# Fitting a minibinder to a PRC-barrel protein

Our starting design was a helical minibinder of 87 residues, set against a PRC-barrel domain-containing protein from Actinotalea.

The target: MSADAFGDPVRAITLVREGMPVVDVHGQKLGKVKDVRLGDPDAVTGEGQEGVLDDDGPPASAASWLSRTGYVRIHKGLFGGDRWVSGDDVATVDDDETVHLAIDEGALVR

The starting binder: SLKKRVIRNLFRAILRKKKRGEPLSPGYLRNILRILVALFRTASRRERRELENLIENLARELEREGVSRRDVEAVMRAAREALRAAA

Predicted complex (target, then binder):
Amino acid sequence: MSADAFGDPVRAITLVREGMPVVDVHGQKLGKVKDVRLGDPDAVTGEGQEGVLDDDGPPASAASWLSRTGYVRIHKGLFGGDRWVSGDDVATVDDDETVHLAIDEGALVR
Amino acid sequence: SLKKRVIRNLFRAILRKKKRGEPLSPGYLRNILRILVALFRTASRRERRELENLIENLARELEREGVSRRDVEAVMRAAREALRAAA
């Protein structure tokens, strides 16, 4: 992957859609994509006043940095809760439309 | 094609962002610009025309879904700038 022609490479998160299964770096099934947000480099603490009351974002401790990188929200099941992963940690989306992460389950945001 | 998938996903993300009441910040628009530049630079002249037509169609779809003319024009400005930067 080369960044010299464009400044930033086209990241795999741009291929992620709701409903896709997600696996970690070891192939462990993590759940399915519930939401995808592309990154906003201008996102900082206190920005985006409209929509600030939006309910379904990542935990407050990670909200600003995940808003900058973009993120995938993963739904693990009825009782498993949700997890968030930075767009920078999405390694690839394969031909079967499975999302492969570059990190293990323990590194997910919850 | 892979490029068309990326463009459709971009426009879906824009629509969802606007349905949540979120603004299209300058940084977000620059992110869109960079993605489109990457796609146009690796596209043939014929493919560029196909991608332009797709973008125009998706922009009309944003309008049909209630996205303001101002916001749609901001997205289209980024797309036109990407085409120029890739030329």

The binder's first helix lay along the target's Thr14 to Glu18 and reached its Asp35 to Leu38, while a loop and the second helix met the target's Gly39 to Asp42. Every structure and change in binding I describe was predicted, not measured. At each step, a script made swaps in the working design, the best one so far.

## 1. Val6 to Leu

The way I see it, Val6 to Leu was a predicted loss for binding. The valine had packed against the target's Leu15. Leucine is also hydrophobic but branches farther out, and perhaps fitted less well; the variant had no reliable pose to inspect.

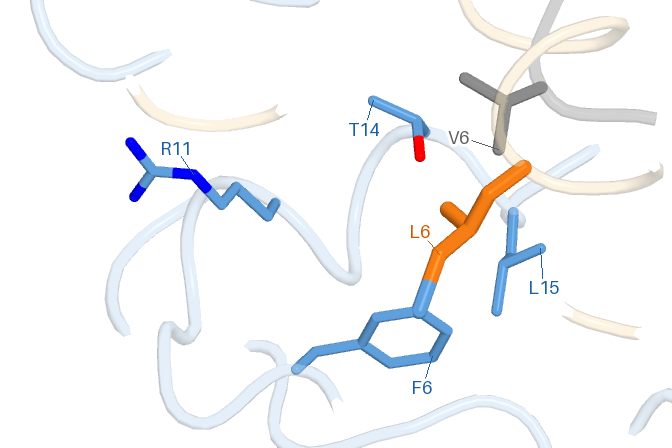
Val6 to Leu near the target's Thr14 and Leu15, with the old side chain gray, the new one orange and target residues blue. The close-ups each come from a single predicted structure, whose polar contacts are dashed; the discussion ignores those that don't recur across predictions.

## 2. Pro26 to Ile, Arg30 to Met, Val37 to Ile

For predicted binding, these second-helix swaps were strongly detrimental. Pro26 and Val37 had only grazed the target, but Arg30 had formed a salt bridge with its Asp42, which methionine cannot do. That made it a suspect, though not an isolated one.

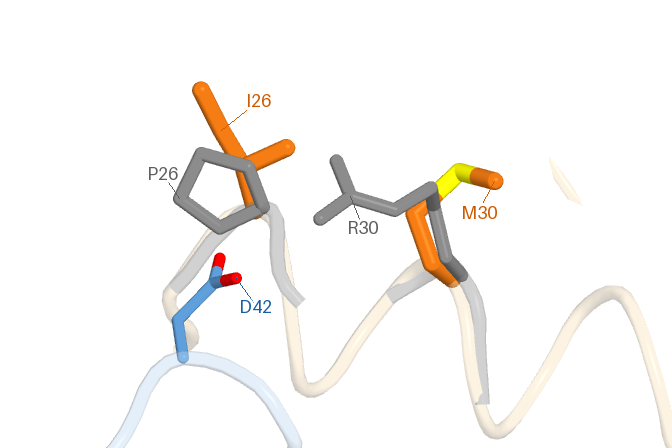
Arg30 to Met and Pro26 to Ile, overlaid on the earlier pose, by the target's Asp42.

## 3. Asn9 to Ser

Asn9 to Ser was evaluated, and the computed call was strongly unfavorable. In the first helix, the asparagine had hydrogen-bonded to the target's Thr14 backbone and rested against its Arg17. Serine was probably too short to do the same.

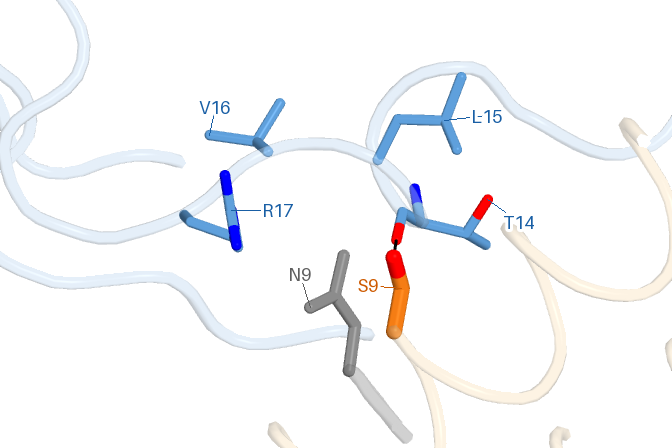
Asn9 to Ser beside the target's Thr14 and Arg17.

## 4. Arg16 to Tyr

Modelling Arg16 to Tyr suggested poorer binding. This first-helix arginine had paired with the target's Glu18 and Asp35, and a neutral ring presumably suited those acids less well.

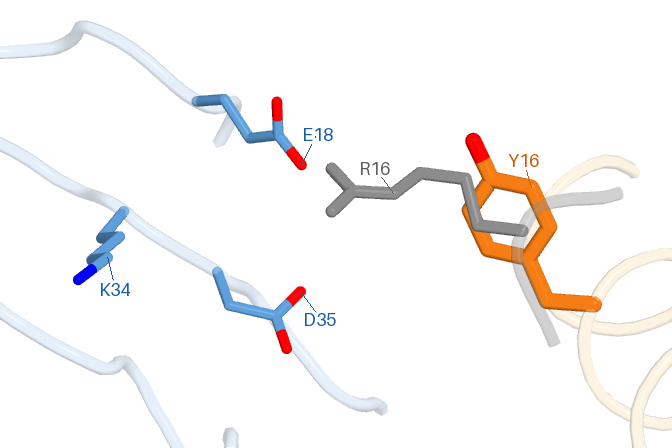
Arg16 to Tyr near the target's Glu18 and Asp35.

## 5. Leu2 to Asn, Arg5 to Tyr, Arg41 to Lys

The short version for this trio: likely worse binding. Leu2 had sat against the target's Leu15, while both arginines were peripheral. Making a hydrophobic contact polar may have hurt, but the swaps could not be separated.

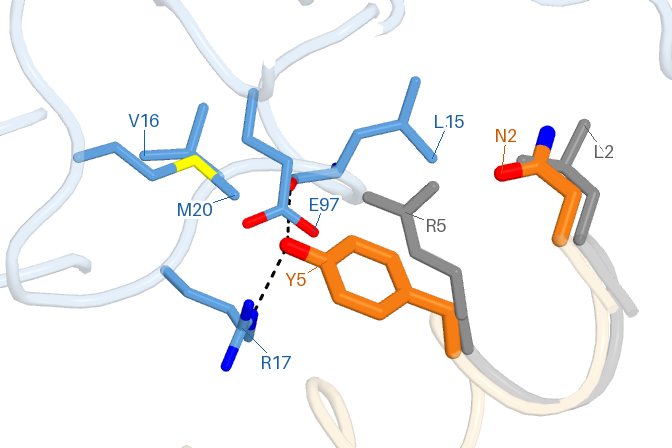
Arg5 to Tyr and Leu2 to Asn near the target's Leu15 and Arg17.

## 6. Arg5 to Pro, Asn9 to His, Arg16 to Ile

As I see it, these were a large predicted loss. They replaced both the amide that bonded to the target's Thr14 and the charge that met its Glu18 and Asp35. Proline may also have disturbed the first helix.

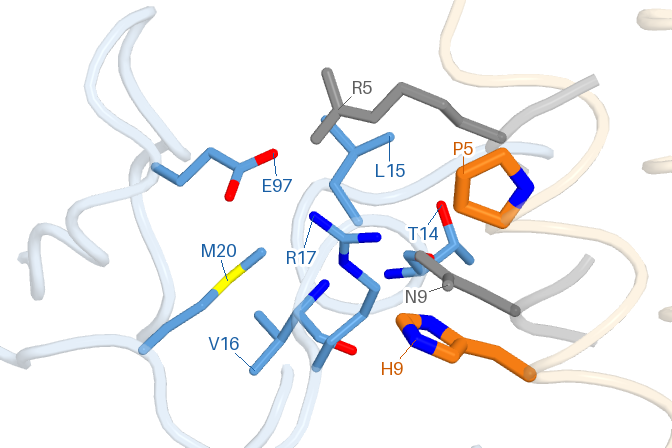
Asn9 to His and Arg5 to Pro beside the target's Thr14 to Arg17.

## 7. Asn9 to Met

For expected binding, Asn9 to Met was highly detrimental. Methionine has length but cannot donate a hydrogen bond to the target's Thr14 backbone. Taken with serine, that suggested the position needed both reach and polarity.

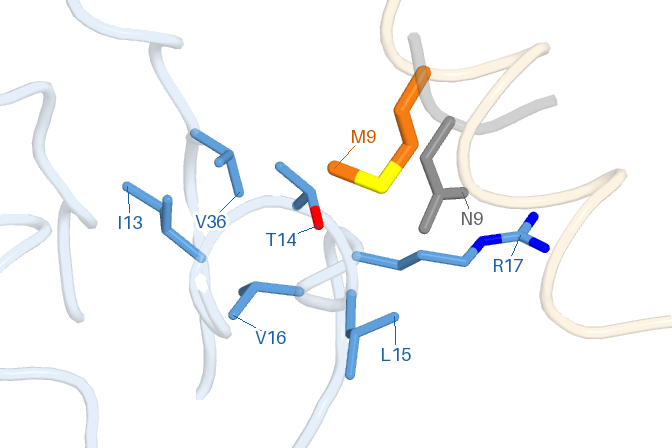
Asn9 to Met near the target's Thr14 and Arg17.

## 8. Leu2 to Ser, Arg5 to Met, Asn31 to Leu

The computed call on these three was very unfavorable. Serine offered the target's Leu15 little hydrophobic surface, and leucine could not reproduce Asn31's hydrogen bond to the target's Gly39 backbone. Either might have mattered.

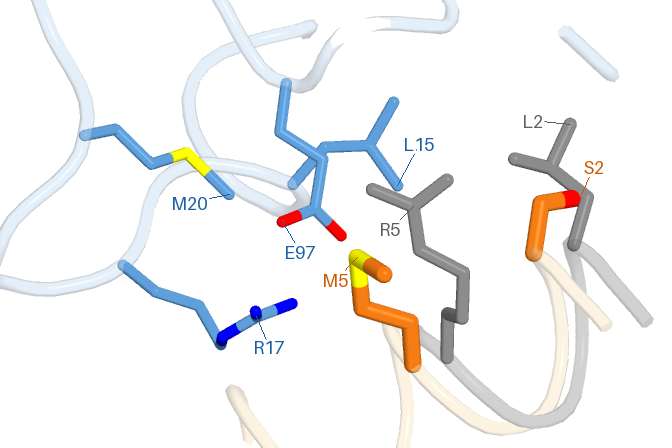
Arg5 to Met and Leu2 to Ser near the target's Leu15.

## 9. Gly27 to Lys, Arg30 to Met, Asn31 to Ser

Modelling this set suggested much poorer binding. All three original residues had held the target's loop, Gly27 and Arg30 at Asp42, and Asn31 at Gly39 and Pro41. Lysine could in principle pair with an aspartate, but may have lacked room where glycine had been.

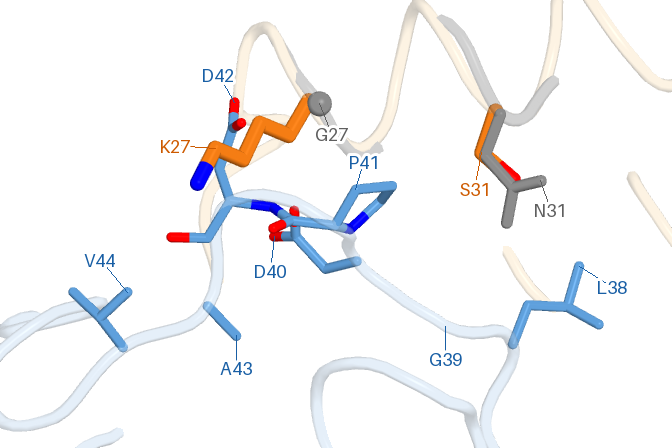
Asn31 to Ser and Gly27 to Lys, overlaid on the earlier pose, along the target's Gly39 to Asp42.

## 10. Ala13 to Asp

The short version for Ala13 to Asp: likely much better binding. The alanine, in the first helix, had simply touched the target's Leu38. Aspartate kept that contact and added a hydrogen bond to the same residue's backbone. An exposed backbone NH is a good partner for a carboxylate, which probably explained the gain, even though the binder's Glu22 lost its salt bridge to the target's Arg37. This became the working design.

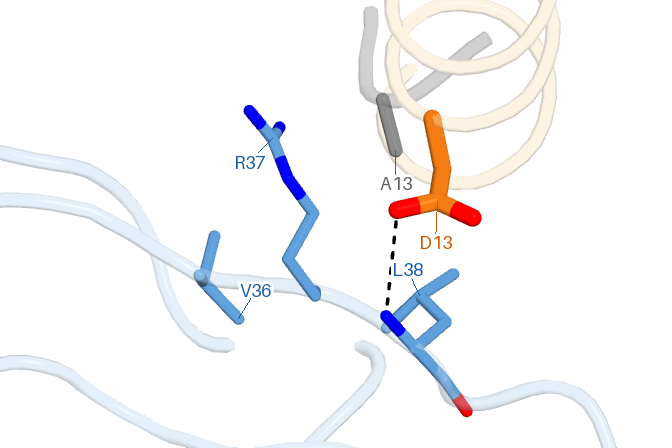
Ala13 to Asp beside the target's Arg37 and Leu38.

## 11. Leu10 to Ile

To my eye, Leu10 to Ile was a large predicted loss. Yet isoleucine packed against the target's Leu38, which leucine had merely brushed. The binder's Ser25 let go of the target's Asp42, but other bonds to that loop appeared, so the contacts did not explain the result.

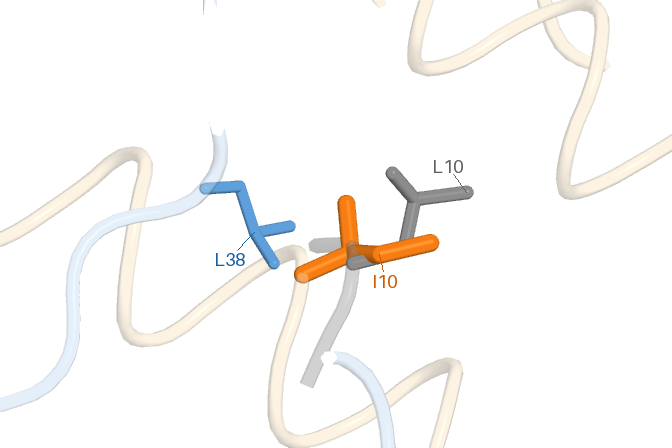
Leu10 to Ile next to the target's Leu38.

## 12. Tyr28 to His

For modelled binding, Tyr28 to His was severely detrimental. The tyrosine, in the second helix, had lain against the target's Gly39 and Asp40. A smaller, more polar ring probably covered that stretch less well.

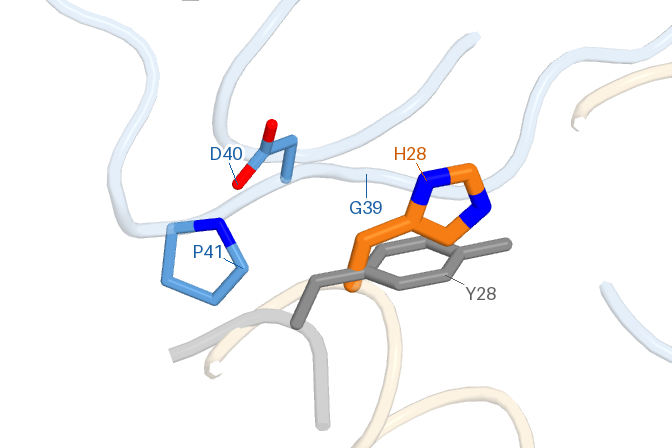
Tyr28 to His by the target's Gly39 and Asp40.

## 13. Asn9 to Met, Arg12 to Val, Gly27 to Pro

The prediction for this combination was strongly unfavorable. Each swap removed a hydrogen-bond donor or charge, facing the target's Thr14, Glu18 and Asp42 respectively; proline has no backbone NH. Met9 had already fared badly alone, so we learned little about the other two.

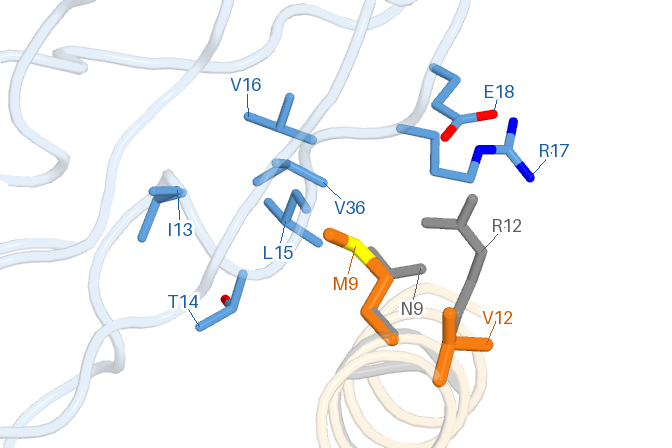
Asn9 to Met and Arg12 to Val, overlaid on the earlier pose, near the target's Thr14 and Glu18.

## 14. Val6 to Tyr

Modelling Val6 to Tyr suggested essentially unchanged binding. The ring kept valine's contacts with the target's Thr14 and Leu15 and reached its Val10, while the binder's Arg5 and Arg16 lost some packing. So bulk alone was unlikely to have been leucine's problem. We stayed with valine.

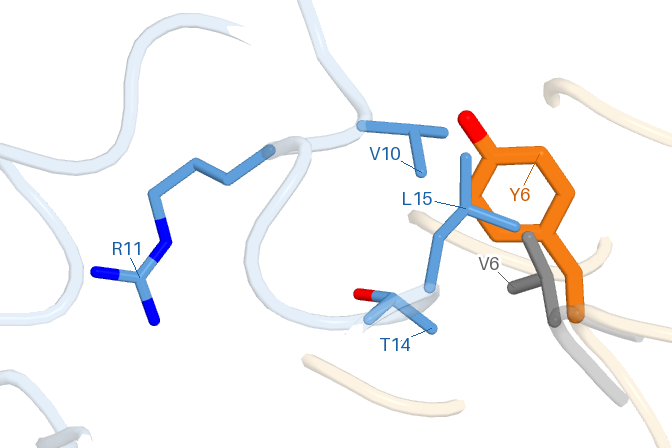
Val6 to Tyr among the target's Val10, Thr14 and Leu15.

## 15. Tyr28 to Glu

The short version for Tyr28 to Glu: likely far worse binding. Like histidine, glutamate gave up the broad ring over the target's Gly39 and Asp40, and its negative charge may also have repelled that aspartate.

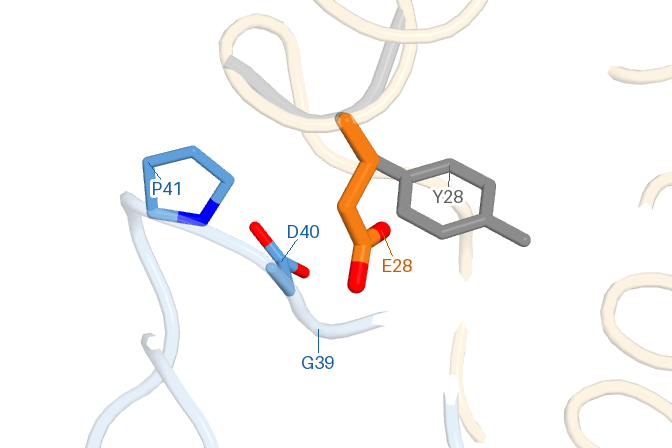
Tyr28 to Glu, overlaid on the earlier pose, by the target's Gly39 and Asp40.

## 16. Arg5 to Tyr, Val6 to Ile, Arg12 to Leu

The way I see it, these were a predicted gain. Tyr5 gave up arginine's salt bridge to the target's Glu97, but packed against its Met1, Leu15 and Arg17 and hydrogen-bonded to the Leu15 backbone. Ile6 kept the target's Leu15 and traded its Thr14 for Phe6. Leu12 dropped the salt bridge to the target's Glu18, and the binder's Asn9 gained a hydrogen bond to the target's Arg17.

Better packing plausibly outweighed the lost ion pairs, but I can credit no single swap; Tyr5 had also appeared in step 5's loss. All three entered the working design.

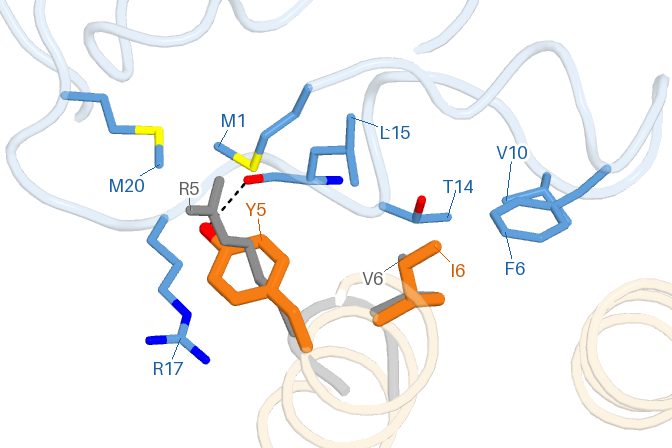
Arg5 to Tyr and Val6 to Ile near the target's Met1, Phe6, Leu15 and Arg17.

## 17. Lys3 to Ile, Tyr28 to Leu, Ala38 to Val

For predicted binding, this trio was highly detrimental. Lys3 and Ala38 had both touched the target's Phe6, and branched replacements may have crowded it. Losing Tyr28 from the target's Asp40 also echoed the earlier results, though the blame stayed uncertain.

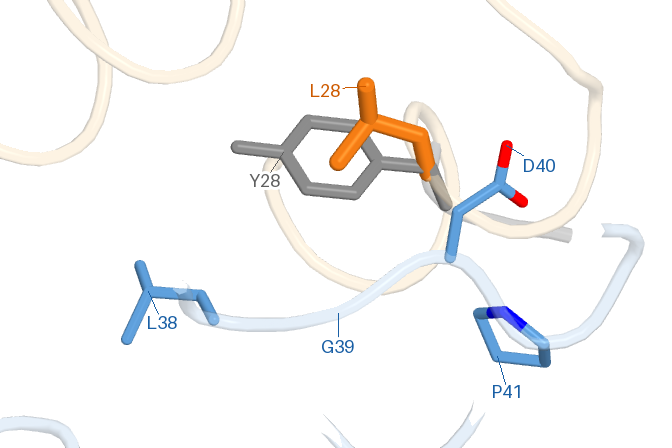
Tyr28 to Leu beside the target's Asp40 and Pro41.

## 18. Asp13 to Pro

The computed verdict on Asp13 to Pro was very unfavorable. Like alanine, proline had no side-chain group to bond with the target's Leu38 backbone, and it may have kinked the helix too.

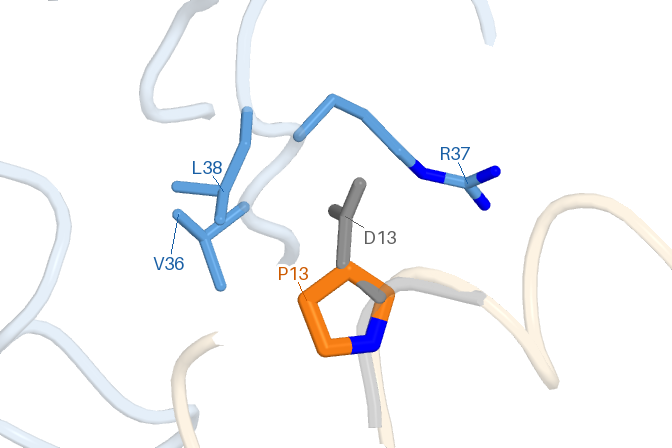
Asp13 to Pro, overlaid on the earlier pose, next to the target's Leu38.

## 19. Asn9 to Leu, Leu10 to Val, Leu12 to Ile

Modelling these swaps suggested much poorer binding. Leu9 touched the target's Thr14 but lost asparagine's hydrogen bonds to it and to Arg17. Val10 still only skimmed the target's Leu38, Ile12 made no lasting contact, and the binder shifted. Position 9 was the likeliest cause, given its history.

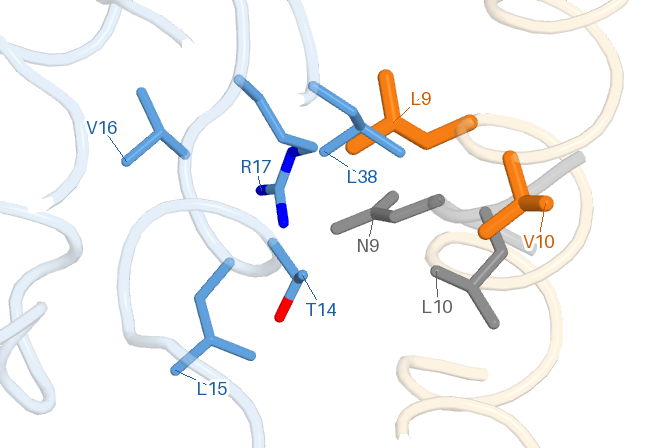
Asn9 to Leu and Leu10 to Val near the target's Thr14, Arg17 and Leu38.

## What this target wants

The best design came from step 16 and carried Tyr5, Ile6, Leu12 and Asp13. It had a confidently modelled interface and was predicted to bind far better than the start.

Its sequence: SLKKYIIRNLFLDILRKKKRGEPLSPGYLRNILRILVALFRTASRRERRELENLIENLARELEREGVSRRDVEAVMRAAREALRAAA

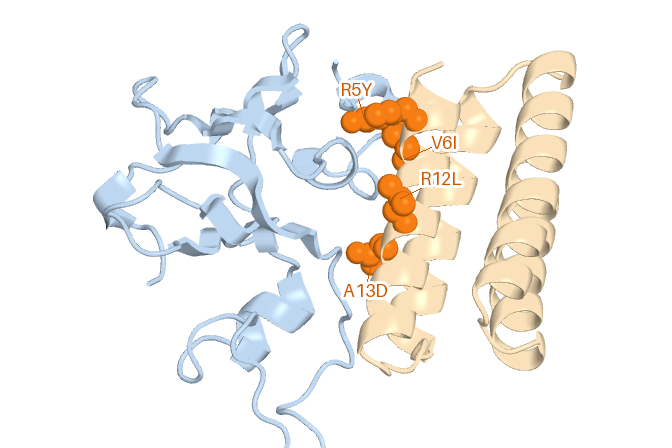
The final complex, target pale blue and binder pale orange, with side chains changed from the start as orange spheres.

The predictions favored short polar side chains that bond to the target's backbone: the binder's Asn9 to Thr14, and its Asp13 to Leu38. They favored covering the target's Met1, Phe6 and Leu15 with hydrophobic and aromatic residues, here Leu2, Tyr5 and Ile6, although the last two were favored only within a group. They also favored keeping the binder's Tyr28 against the target's Asp40, its Arg16 near the target's Asp35 to Arg37 strand and, less certainly, its Gly27 beside the target's Asp42.

They argued against replacing Asn9 or Tyr28, putting proline in the first helix, or treating similar side chains as interchangeable: leucine at position 6 and isoleucine at position 10 both lowered expected binding.